Interviewer: What is the target, what is the starting design, and how does the one sit on the other?

Designer: The target is the head decoration protein from Caulobacteraceae, possibly just one domain of it. Everything we discuss, structures and binding alike, is computed; nothing has been measured.
Target sequence: MSIITGEAEAAYEDFAEDFEDGVLTVPGEATSDGQGGWVPGAPVTHDCKALVTDYSDYRRISLGIPATDRQVLVLGGSLPAGVIPAKGHKITAPDPSNGGAMRTFDVIAKTGDPASALYKLQAS
Starting binder: DRDRDRRRKDRDRRRRRERIKKRLERTARKLRSLLARAEEKGGAGKEEFRKILKMLRLALEILRVFDD
The binder is a minibinder, and two of its helices carry the modelled interface. Helix 1 is rich in positive charge: the binder's Arg13, Arg23, Lys30 and Arg37 form salt bridges with the target's Asp54, Asp18, Asp14 and Glu7. Helix 2 is greasier: its Leu58, Ile62, Val65 and Phe66 lie against a patch including the target's Phe15, Leu118, Leu73 and Leu51.

Interviewer: Take valine in place of Lys51, together with asparagine in place of Asp68. Does that pair do anything to predicted binding at all?

Designer: In the starting design, Lys51 on helix 2 has no lasting contact, and Asp68, at the chain's end, only grazes the target's Ser56. Yes, the pair is predicted to weaken binding, and by a lot. Val51 merely brushes the target's Ala8, while Asn68 gains a hydrogen bond from its backbone to Ser56. Elsewhere, Arg13 loses its hydrogen bond to Ser97 and Arg16 loses one to the backbone of Val52. Those losses may explain the drop, but the two mutations can't be separated. The starting design remains the running best.

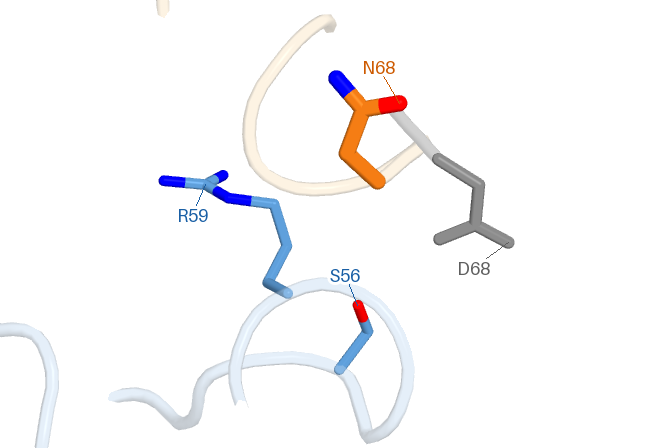
Asparagine in place of the binder's Asp68, with the old side chain in gray, the new one in orange and the target's Ser56 and Arg59 in blue. Here and below, any dashes link polar atoms that lie close in one sampled model; the description keeps to bonds found in a majority of the models.

Interviewer: I'm working through a panel of designs and would appreciate your view. Are isoleucine in place of Lys9 and serine in place of Glu61 predicted to make the binder stick better?

Designer: Lys9, on helix 1, just touches the target's Ser97, and Glu61, on helix 2, rests on Leu118. Yes, the variant is predicted to improve binding. The contacts don't really say why: Ile9 still only touches Ser97, and Ser61 has just a light touch on Leu118 and Lys120. Arg13 does now pack against the target's Arg70. Both mutations are carried forward.

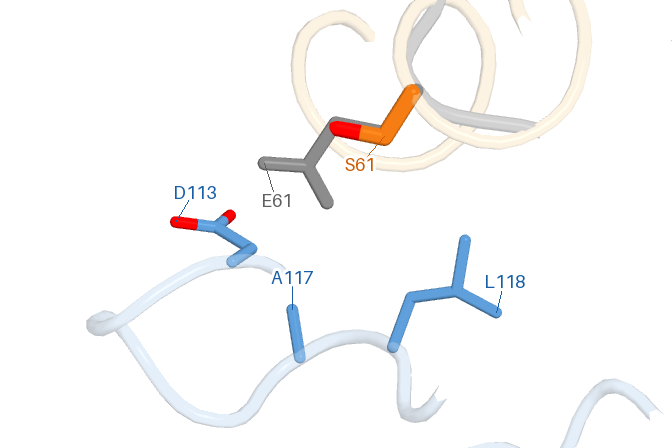
Serine in place of the binder's Glu61, near the target's Asp113, Ala117 and Leu118.

Interviewer: Next, lysine in place of Arg13 and isoleucine in place of Val65. My colleague thinks this variant is predicted to bind less well than the running best. Is that true?

Designer: Arg13 makes a salt bridge with the target's Asp54, hydrogen-bonds to Ser97 and packs on Asp54 and Arg70. Val65 packs on Leu73 and Lys120. Your colleague is right: predicted binding is much poorer. Lys13 keeps the salt bridge and the hydrogen bond but not the packing, and Ile65 touches the same residues as valine did. Arg17 also loses its hydrogen bond to the backbone of Asp54. Lysine's slimmer end may cover less surface, though the pair leaves that open. Neither mutation is kept.

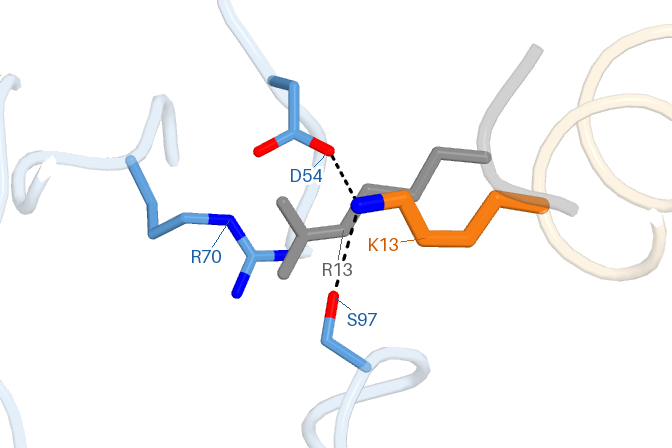
Lysine in place of the binder's Arg13, beside the target's Asp54, Arg70 and Ser97.

Interviewer: Does putting tyrosine in place of Arg23 and tryptophan in place of Phe66 do anything to predicted binding?

Designer: Arg23 holds the target's Asp18 through a salt bridge and also lies on Phe15; Phe66 packs on Thr53 and Leu73. Yes, the change is expected to weaken binding badly. The model finds no position for this variant that I would trust, so new contacts can't be read. Tyrosine has no positive charge to offer Asp18, which is a plausible part of the problem. The running best stands.

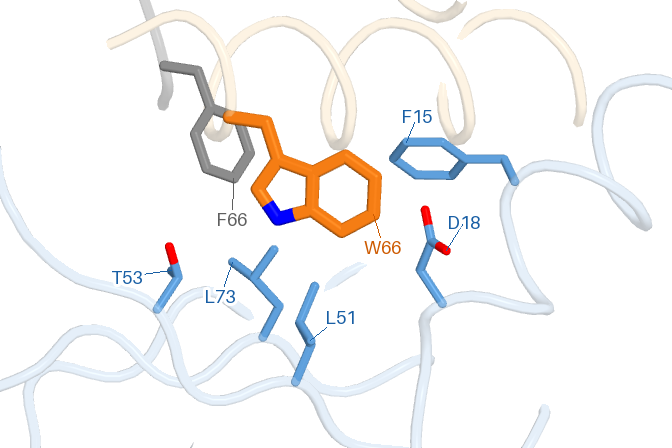
Tryptophan in place of the binder's Phe66, with the target's Phe15, Asp18, Leu51, Thr53 and Leu73.

Interviewer: Phe66 again, this time with valine in its place, plus proline in place of Asp68. Is that expected to help the binder stick?

Designer: Phe66 still starts from its packing on the target's Thr53 and Leu73, and Asp68 lightly touches Ser56 and Arg59. No, binding is predicted to get much worse. Val66 makes no lasting contact, and Pro68 keeps only a slight touch on Ser56. Arg17 again loses its hydrogen bond to the Asp54 backbone. Valine is probably too small to replace the phenylalanine's contacts, though proline may share the blame. Both are dropped.

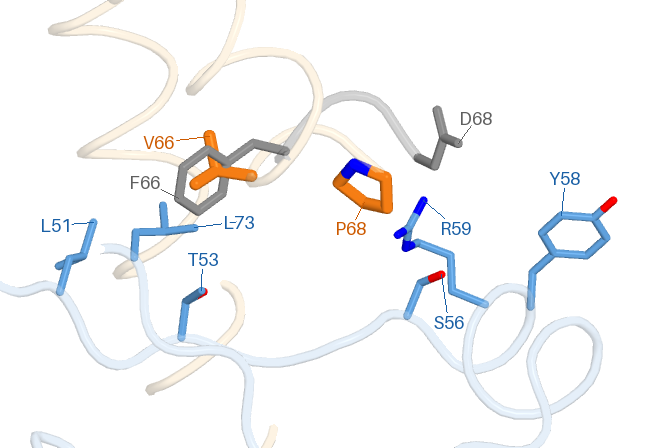
Proline in place of the binder's Asp68 and valine in place of its Phe66, near the target's Leu51, Thr53, Ser56, Tyr58, Arg59 and Leu73.

Interviewer: The same colleague suspects that lysine in place of Leu58, with glutamate in place of Arg64, gives poorer predicted binding than the running best. Do you agree?

Designer: Leu58 sits in the middle of helix 2's contact, on the target's Tyr12, Phe15, Leu75 and Ala117, while Arg64 only skims Arg59. Yes, I agree: predicted binding is worse. Lys58 keeps Tyr12 and Ala117 but lets go of Phe15 and Leu75, and Glu64 touches Arg59 and Lys120 lightly. A charged side chain is likely a poor match for that greasy spot. The running best is unchanged.

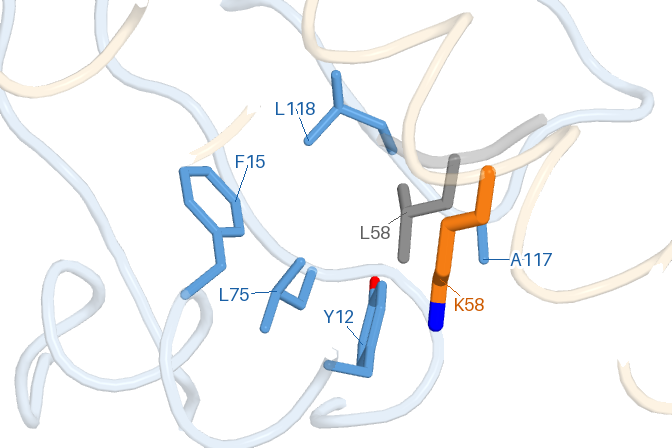
Lysine in place of the binder's Leu58, among the target's Tyr12, Phe15, Leu75, Ala117 and Leu118.

Interviewer: What about lysine in place of Arg16 and threonine in place of Val65: any effect on predicted binding?

Designer: Arg16 hydrogen-bonds to the backbone of the target's Val52 and packs on Pro96; Val65 covers Leu73 and Lys120. Yes, there is an effect, a large predicted weakening. Lys16 keeps Pro96 but loses the hydrogen bond. Thr65 still packs on Leu73 and now hydrogen-bonds to Lys120. The lost bond at Val52 may matter most, but the pair doesn't prove it. Neither goes forward.

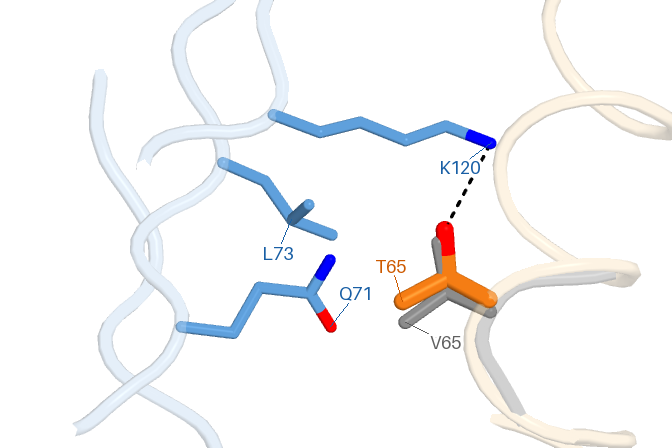
Threonine in place of the binder's Val65, with the target's Gln71, Leu73 and Lys120.

Interviewer: Another from my panel: valine in place of Ile9 and isoleucine in place of Arg13. Is better binding predicted?

Designer: Ile9 barely reaches the target's Ser97, whereas Arg13 has its salt bridge to Asp54 and its hydrogen bond to Ser97. No, binding is predicted to be worse. Val9 now packs on Ser97, and Ile13 packs on Pro96 and Ser97. What disappears is the pairing with Asp54, since isoleucine carries no charge, and that probably costs more than the added packing returns. The running best keeps Ile9 and Arg13.

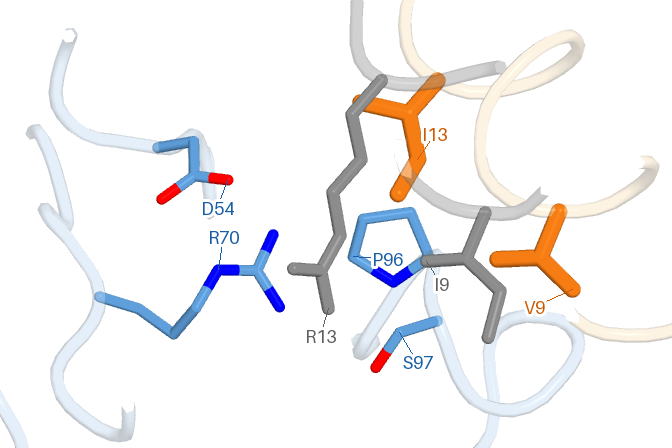
Isoleucine in place of the binder's Arg13 and valine in place of its Ile9, near the target's Asp54, Arg70, Pro96 and Ser97.

Interviewer: Is tryptophan in place of Arg16, combined with phenylalanine in place of Asp68, predicted to be a poorer binder than the running best, as my colleague believes?

Designer: Arg16 has its hydrogen bond to the Val52 backbone and its packing on the target's Pro96, and Asp68 has only faint contact with Ser56 and Arg59. Yes, much poorer, by the prediction. The modelled placement is too uncertain to interpret, so I can't list new contacts. Tryptophan can't supply arginine's positive charge, but whether that decides the result is unclear. Both are discarded.

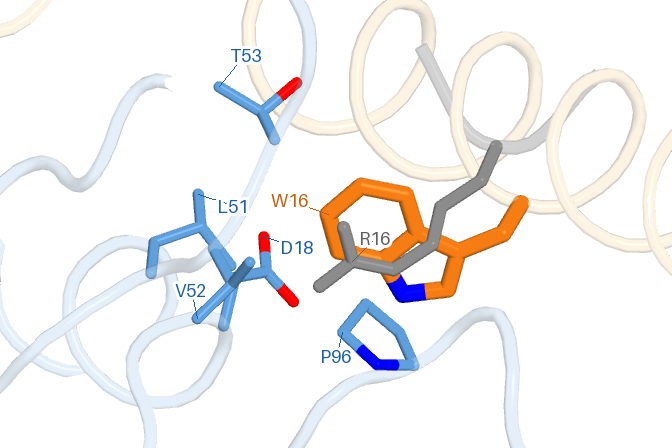
Tryptophan in place of the binder's Arg16, with the target's Asp18, Leu51, Val52, Thr53 and Pro96.

Interviewer: And glutamate in place of Leu24, with glycine in place of Ala38? Does predicted binding change?

Designer: Leu24 packs on the target's Phe15, and Ala38, also on helix 1, just meets Ile4. Yes, it changes: the computed binding is far weaker. Again there is no dependable pose. Setting a negative charge against an aromatic ring, on a surface that already has acidic residues close by, is a likely cause, with the glycine's share unknown. The running best holds.

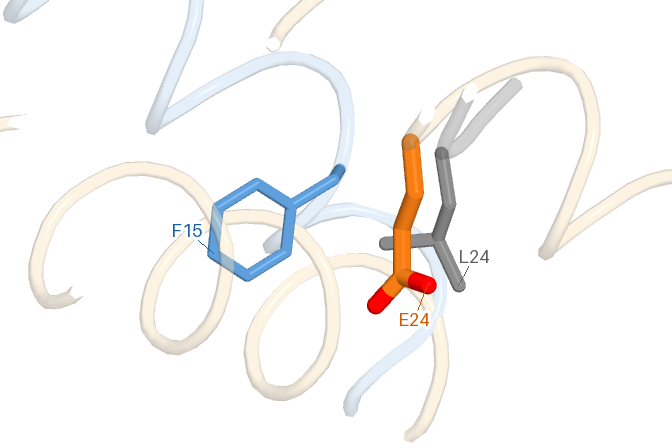
Glutamate in place of the binder's Leu24, laid onto the earlier design's pose, beside the target's Phe15.

Interviewer: Now arginine in place of Lys30 and lysine in place of Arg64. Are they expected to make the binder stick better?

Designer: Lys30 packs on the target's Ala11 and pairs with Asp14, while Arg64 hardly touches Arg59. No, binding is expected to stay roughly where it was. Arg30 repeats both of lysine's contacts, and Lys64 has none that last. Both swaps preserve the positive charge, which fits the flat result. With no gain, the running best keeps Lys30 and Arg64.

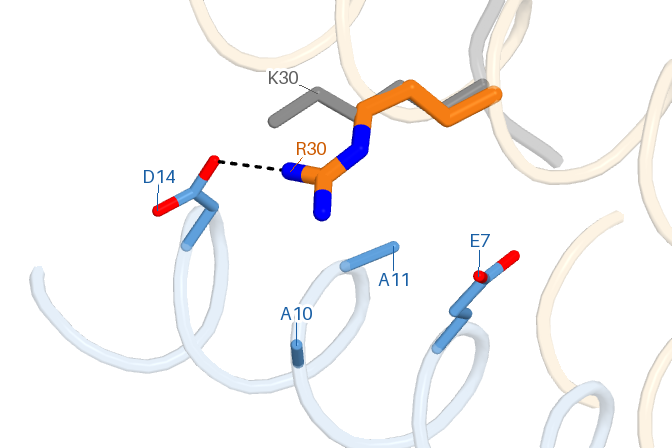
Arginine in place of the binder's Lys30, near the target's Glu7, Ala10, Ala11 and Asp14.

Interviewer: Now glutamine in place of both Arg17 and Thr27. My colleague expects poorer binding than the running best. What is your opinion?

Designer: Arg17 hydrogen-bonds to the backbone of the target's Asp54, and Thr27 packs on Ala11 and Phe15. The prediction agrees with your colleague, and the drop is large. Gln17 hydrogen-bonds to Thr53 instead. Gln27 keeps its old neighbours and adds a hydrogen bond to Asp14, yet Lys30 loses its salt bridge to that same residue. Removing arginine's charge beside an acidic surface may well hurt, but the two glutamines can't be told apart. Neither is kept.

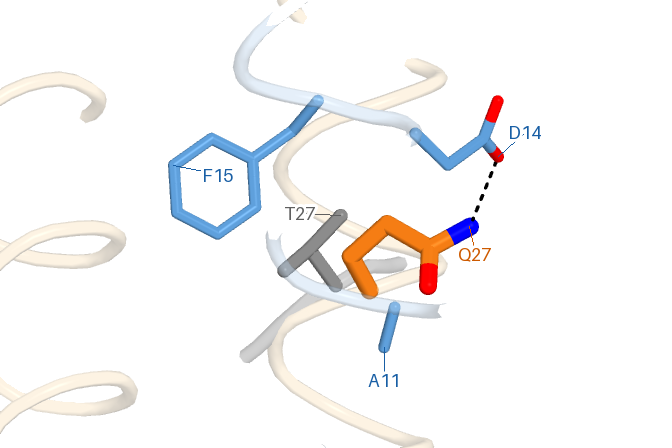
Glutamine in place of the binder's Thr27, with the target's Ala11, Asp14 and Phe15.

Interviewer: Suppose we reverse charges, with glutamate in place of Arg13 and aspartate in place of Arg16. Does that do anything to predicted binding?

Designer: These are the arginines that meet Asp54 and Ser97, and the Val52 backbone and Pro96, on the target. Yes, it is predicted to weaken binding. Glu13 now sits near Asp54 with the same charge, though it pairs with Arg70 and packs on Ser97. Asp16 finds no steady partner. Losing everything Arg16 did is a reasonable suspect, as is the repulsion at Asp54. Both arginines stay.

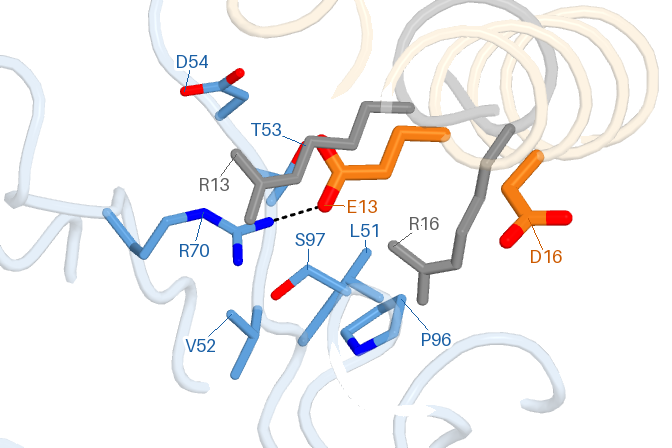
Glutamate in place of the binder's Arg13 and aspartate in place of its Arg16, among the target's Leu51, Val52, Thr53, Asp54, Arg70, Pro96 and Ser97.

Interviewer: From the panel again: methionine in place of Arg37 and glutamate in place of Ala59. Is an improvement predicted?

Designer: Arg37 bridges to the target's Glu7 and packs on Ile4; Ala59, on helix 2, lies close to Phe15. No, binding is predicted to be far worse, and the model offers no trustworthy pose. Methionine gives up the charge that answers Glu7, while glutamate brings a negative charge towards Phe15. Either could be responsible. The running best is as before.

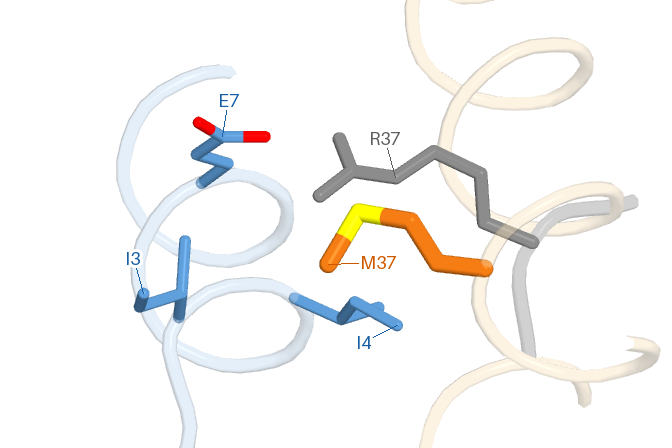
Methionine in place of the binder's Arg37, laid onto the earlier design's pose, near the target's Ile3, Ile4 and Glu7.

Interviewer: Is arginine in place of Leu58, together with arginine in place of Lys41, predicted to be a weaker binder than the running best, as my colleague says?

Designer: Leu58 has its four neighbours, the target's Tyr12, Phe15, Leu75 and Ala117, and Lys41 packs on Ile4. Yes, much weaker, according to the prediction. The pose is unreliable, so the contacts can't explain it. A bulky charged group at position 58 probably suits that greasy surface badly, in keeping with the lysine variant. Leu58 and Lys41 remain.

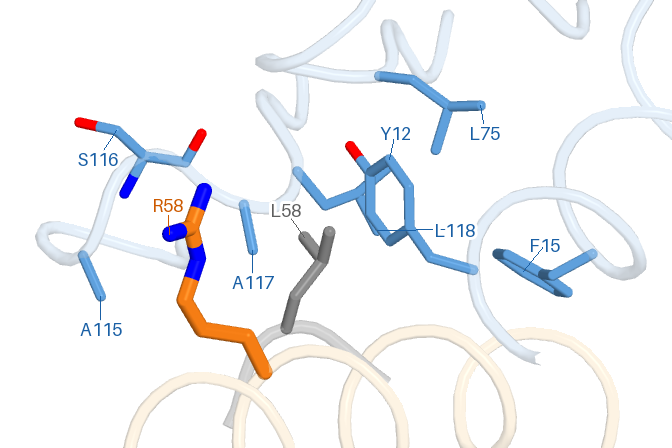
Arginine in place of the binder's Leu58, with the target's Tyr12, Phe15, Leu75, Ala115, Ser116, Ala117 and Leu118.

Interviewer: Alanine in place of Thr27, with aspartate in place of Glu48: does predicted binding move at all?

Designer: Thr27 packs on the target's Ala11 and Phe15, and Glu48, on helix 2, hydrogen-bonds to Ser2 and Thr5. Yes, the pair is predicted to strengthen binding. Ala27 keeps only Phe15, and Asp48 keeps both hydrogen bonds. Around them, Leu31 packs on Ala11, Ala59 packs on Phe15, and Arg26 takes over the salt bridge to Asp14 that Lys30 gives up. Perhaps the smaller alanine lets its neighbours settle closer. Both mutations join the running best.

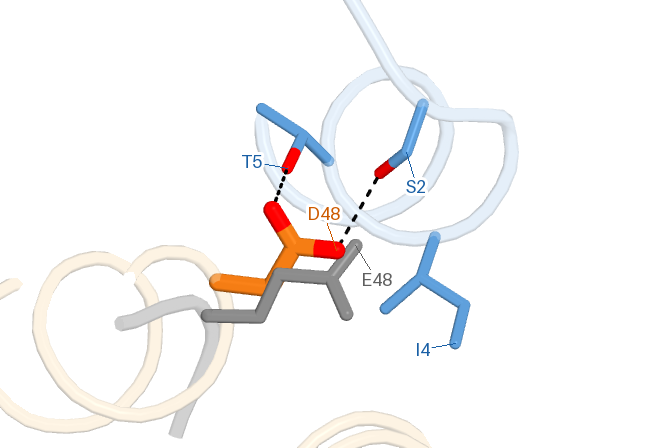
Aspartate in place of the binder's Glu48, near the target's Ser2, Ile4 and Thr5.

Interviewer: Valine in place of Lys51 returns, now with isoleucine in place of Met55. Is this variant predicted to stick better?

Designer: Lys51 only brushes the target's Thr5 here, and Met55 packs on Ala8, Glu9 and Tyr12. Yes, binding is predicted to improve. Val51 packs properly on Thr5, and Ile55 keeps all three neighbours and adds Phe15. Extra nonpolar contact is the likely reason, though the credit can't be divided. Valine at 51 also featured in the pair with Asn68, predicted to be much weaker, so its effect may depend on what surrounds it. Both mutations are carried forward.

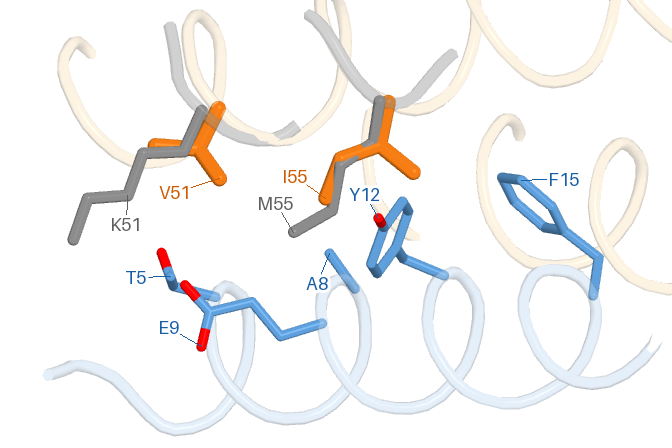
Isoleucine in place of the binder's Met55 and valine in place of its Lys51, with the target's Thr5, Ala8, Glu9, Tyr12 and Phe15.

Interviewer: Glutamate in place of Arg13 once more, this time with tyrosine in place of Leu35. Is predicted binding poorer than the running best's, as my colleague thinks?

Designer: Arg13 still has its salt bridge to the target's Asp54 and its hydrogen bond to Ser97; Leu35 has no steady contact. No, binding is predicted to be comparable. Glu13 lies near Asp54 and Asp95, all negative, but hydrogen-bonds to the backbone of Ser97. Tyr35 touches nothing lasting. Lys30 regains its salt bridge to Asp14, which may offset some of the loss. With no gain, neither is adopted.

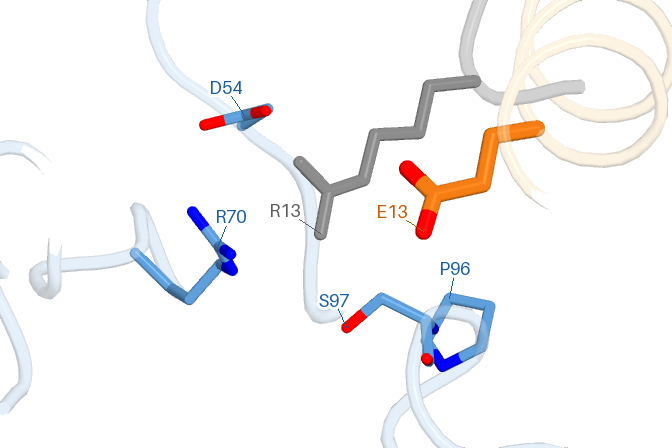
Glutamate in place of the binder's Arg13, near the target's Asp54, Arg70, Pro96 and Ser97.

Interviewer: So which design ends up best?

Designer: The one carrying Ile9, Ala27, Asp48, Val51, Ile55 and Ser61, predicted to bind far better than the starting design.
Best design: DRDRDRRRIDRDRRRRRERIKKRLERAARKLRSLLARAEEKGGAGKEDFRVILKILRLALSILRVFDD

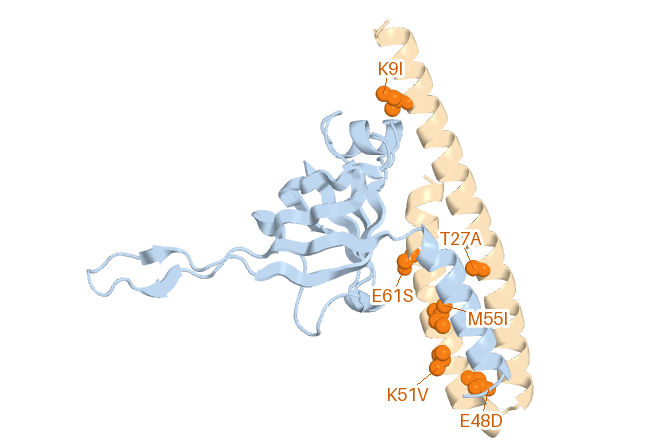
The whole complex, with the target in pale blue, the binder in pale orange and the side chains that differ from the start as orange spheres.

Interviewer: What does this target want from a binder?

Designer: The predictions favor two different faces. On helix 1, they favor positive side chains towards the target's acidic residues: Arg23 for Asp18, Arg26 for Asp14, Arg37 for Glu7. Arg16 and Arg17 reach backbone instead, and every replacement tried at either is predicted to be worse, always alongside another mutation. Arg13 is less clear-cut: lysine, isoleucine and glutamate all appear in variants predicted to be weaker, yet glutamate also appears in one that holds level. At position 30, lysine and arginine look interchangeable.

Between the charges, the predictions favor leucine at 24 and something small at 27, both against Phe15. On helix 2, they favor nonpolar side chains at 55, 58, 62, 65 and 66, facing Phe15, Leu73, Leu75 and Leu118, with a short acidic residue at 48 for Ser2 and Thr5.

What to avoid is a charge at 58, where lysine and arginine both come out worse in the predictions, and probably glutamate at 24 or 59. The predictions also favor leaving Phe66 alone, since tryptophan and valine both go with large losses, as does every change tried at Asp68. Mutations always came in pairs, so these are leanings, and testing them singly would sharpen them.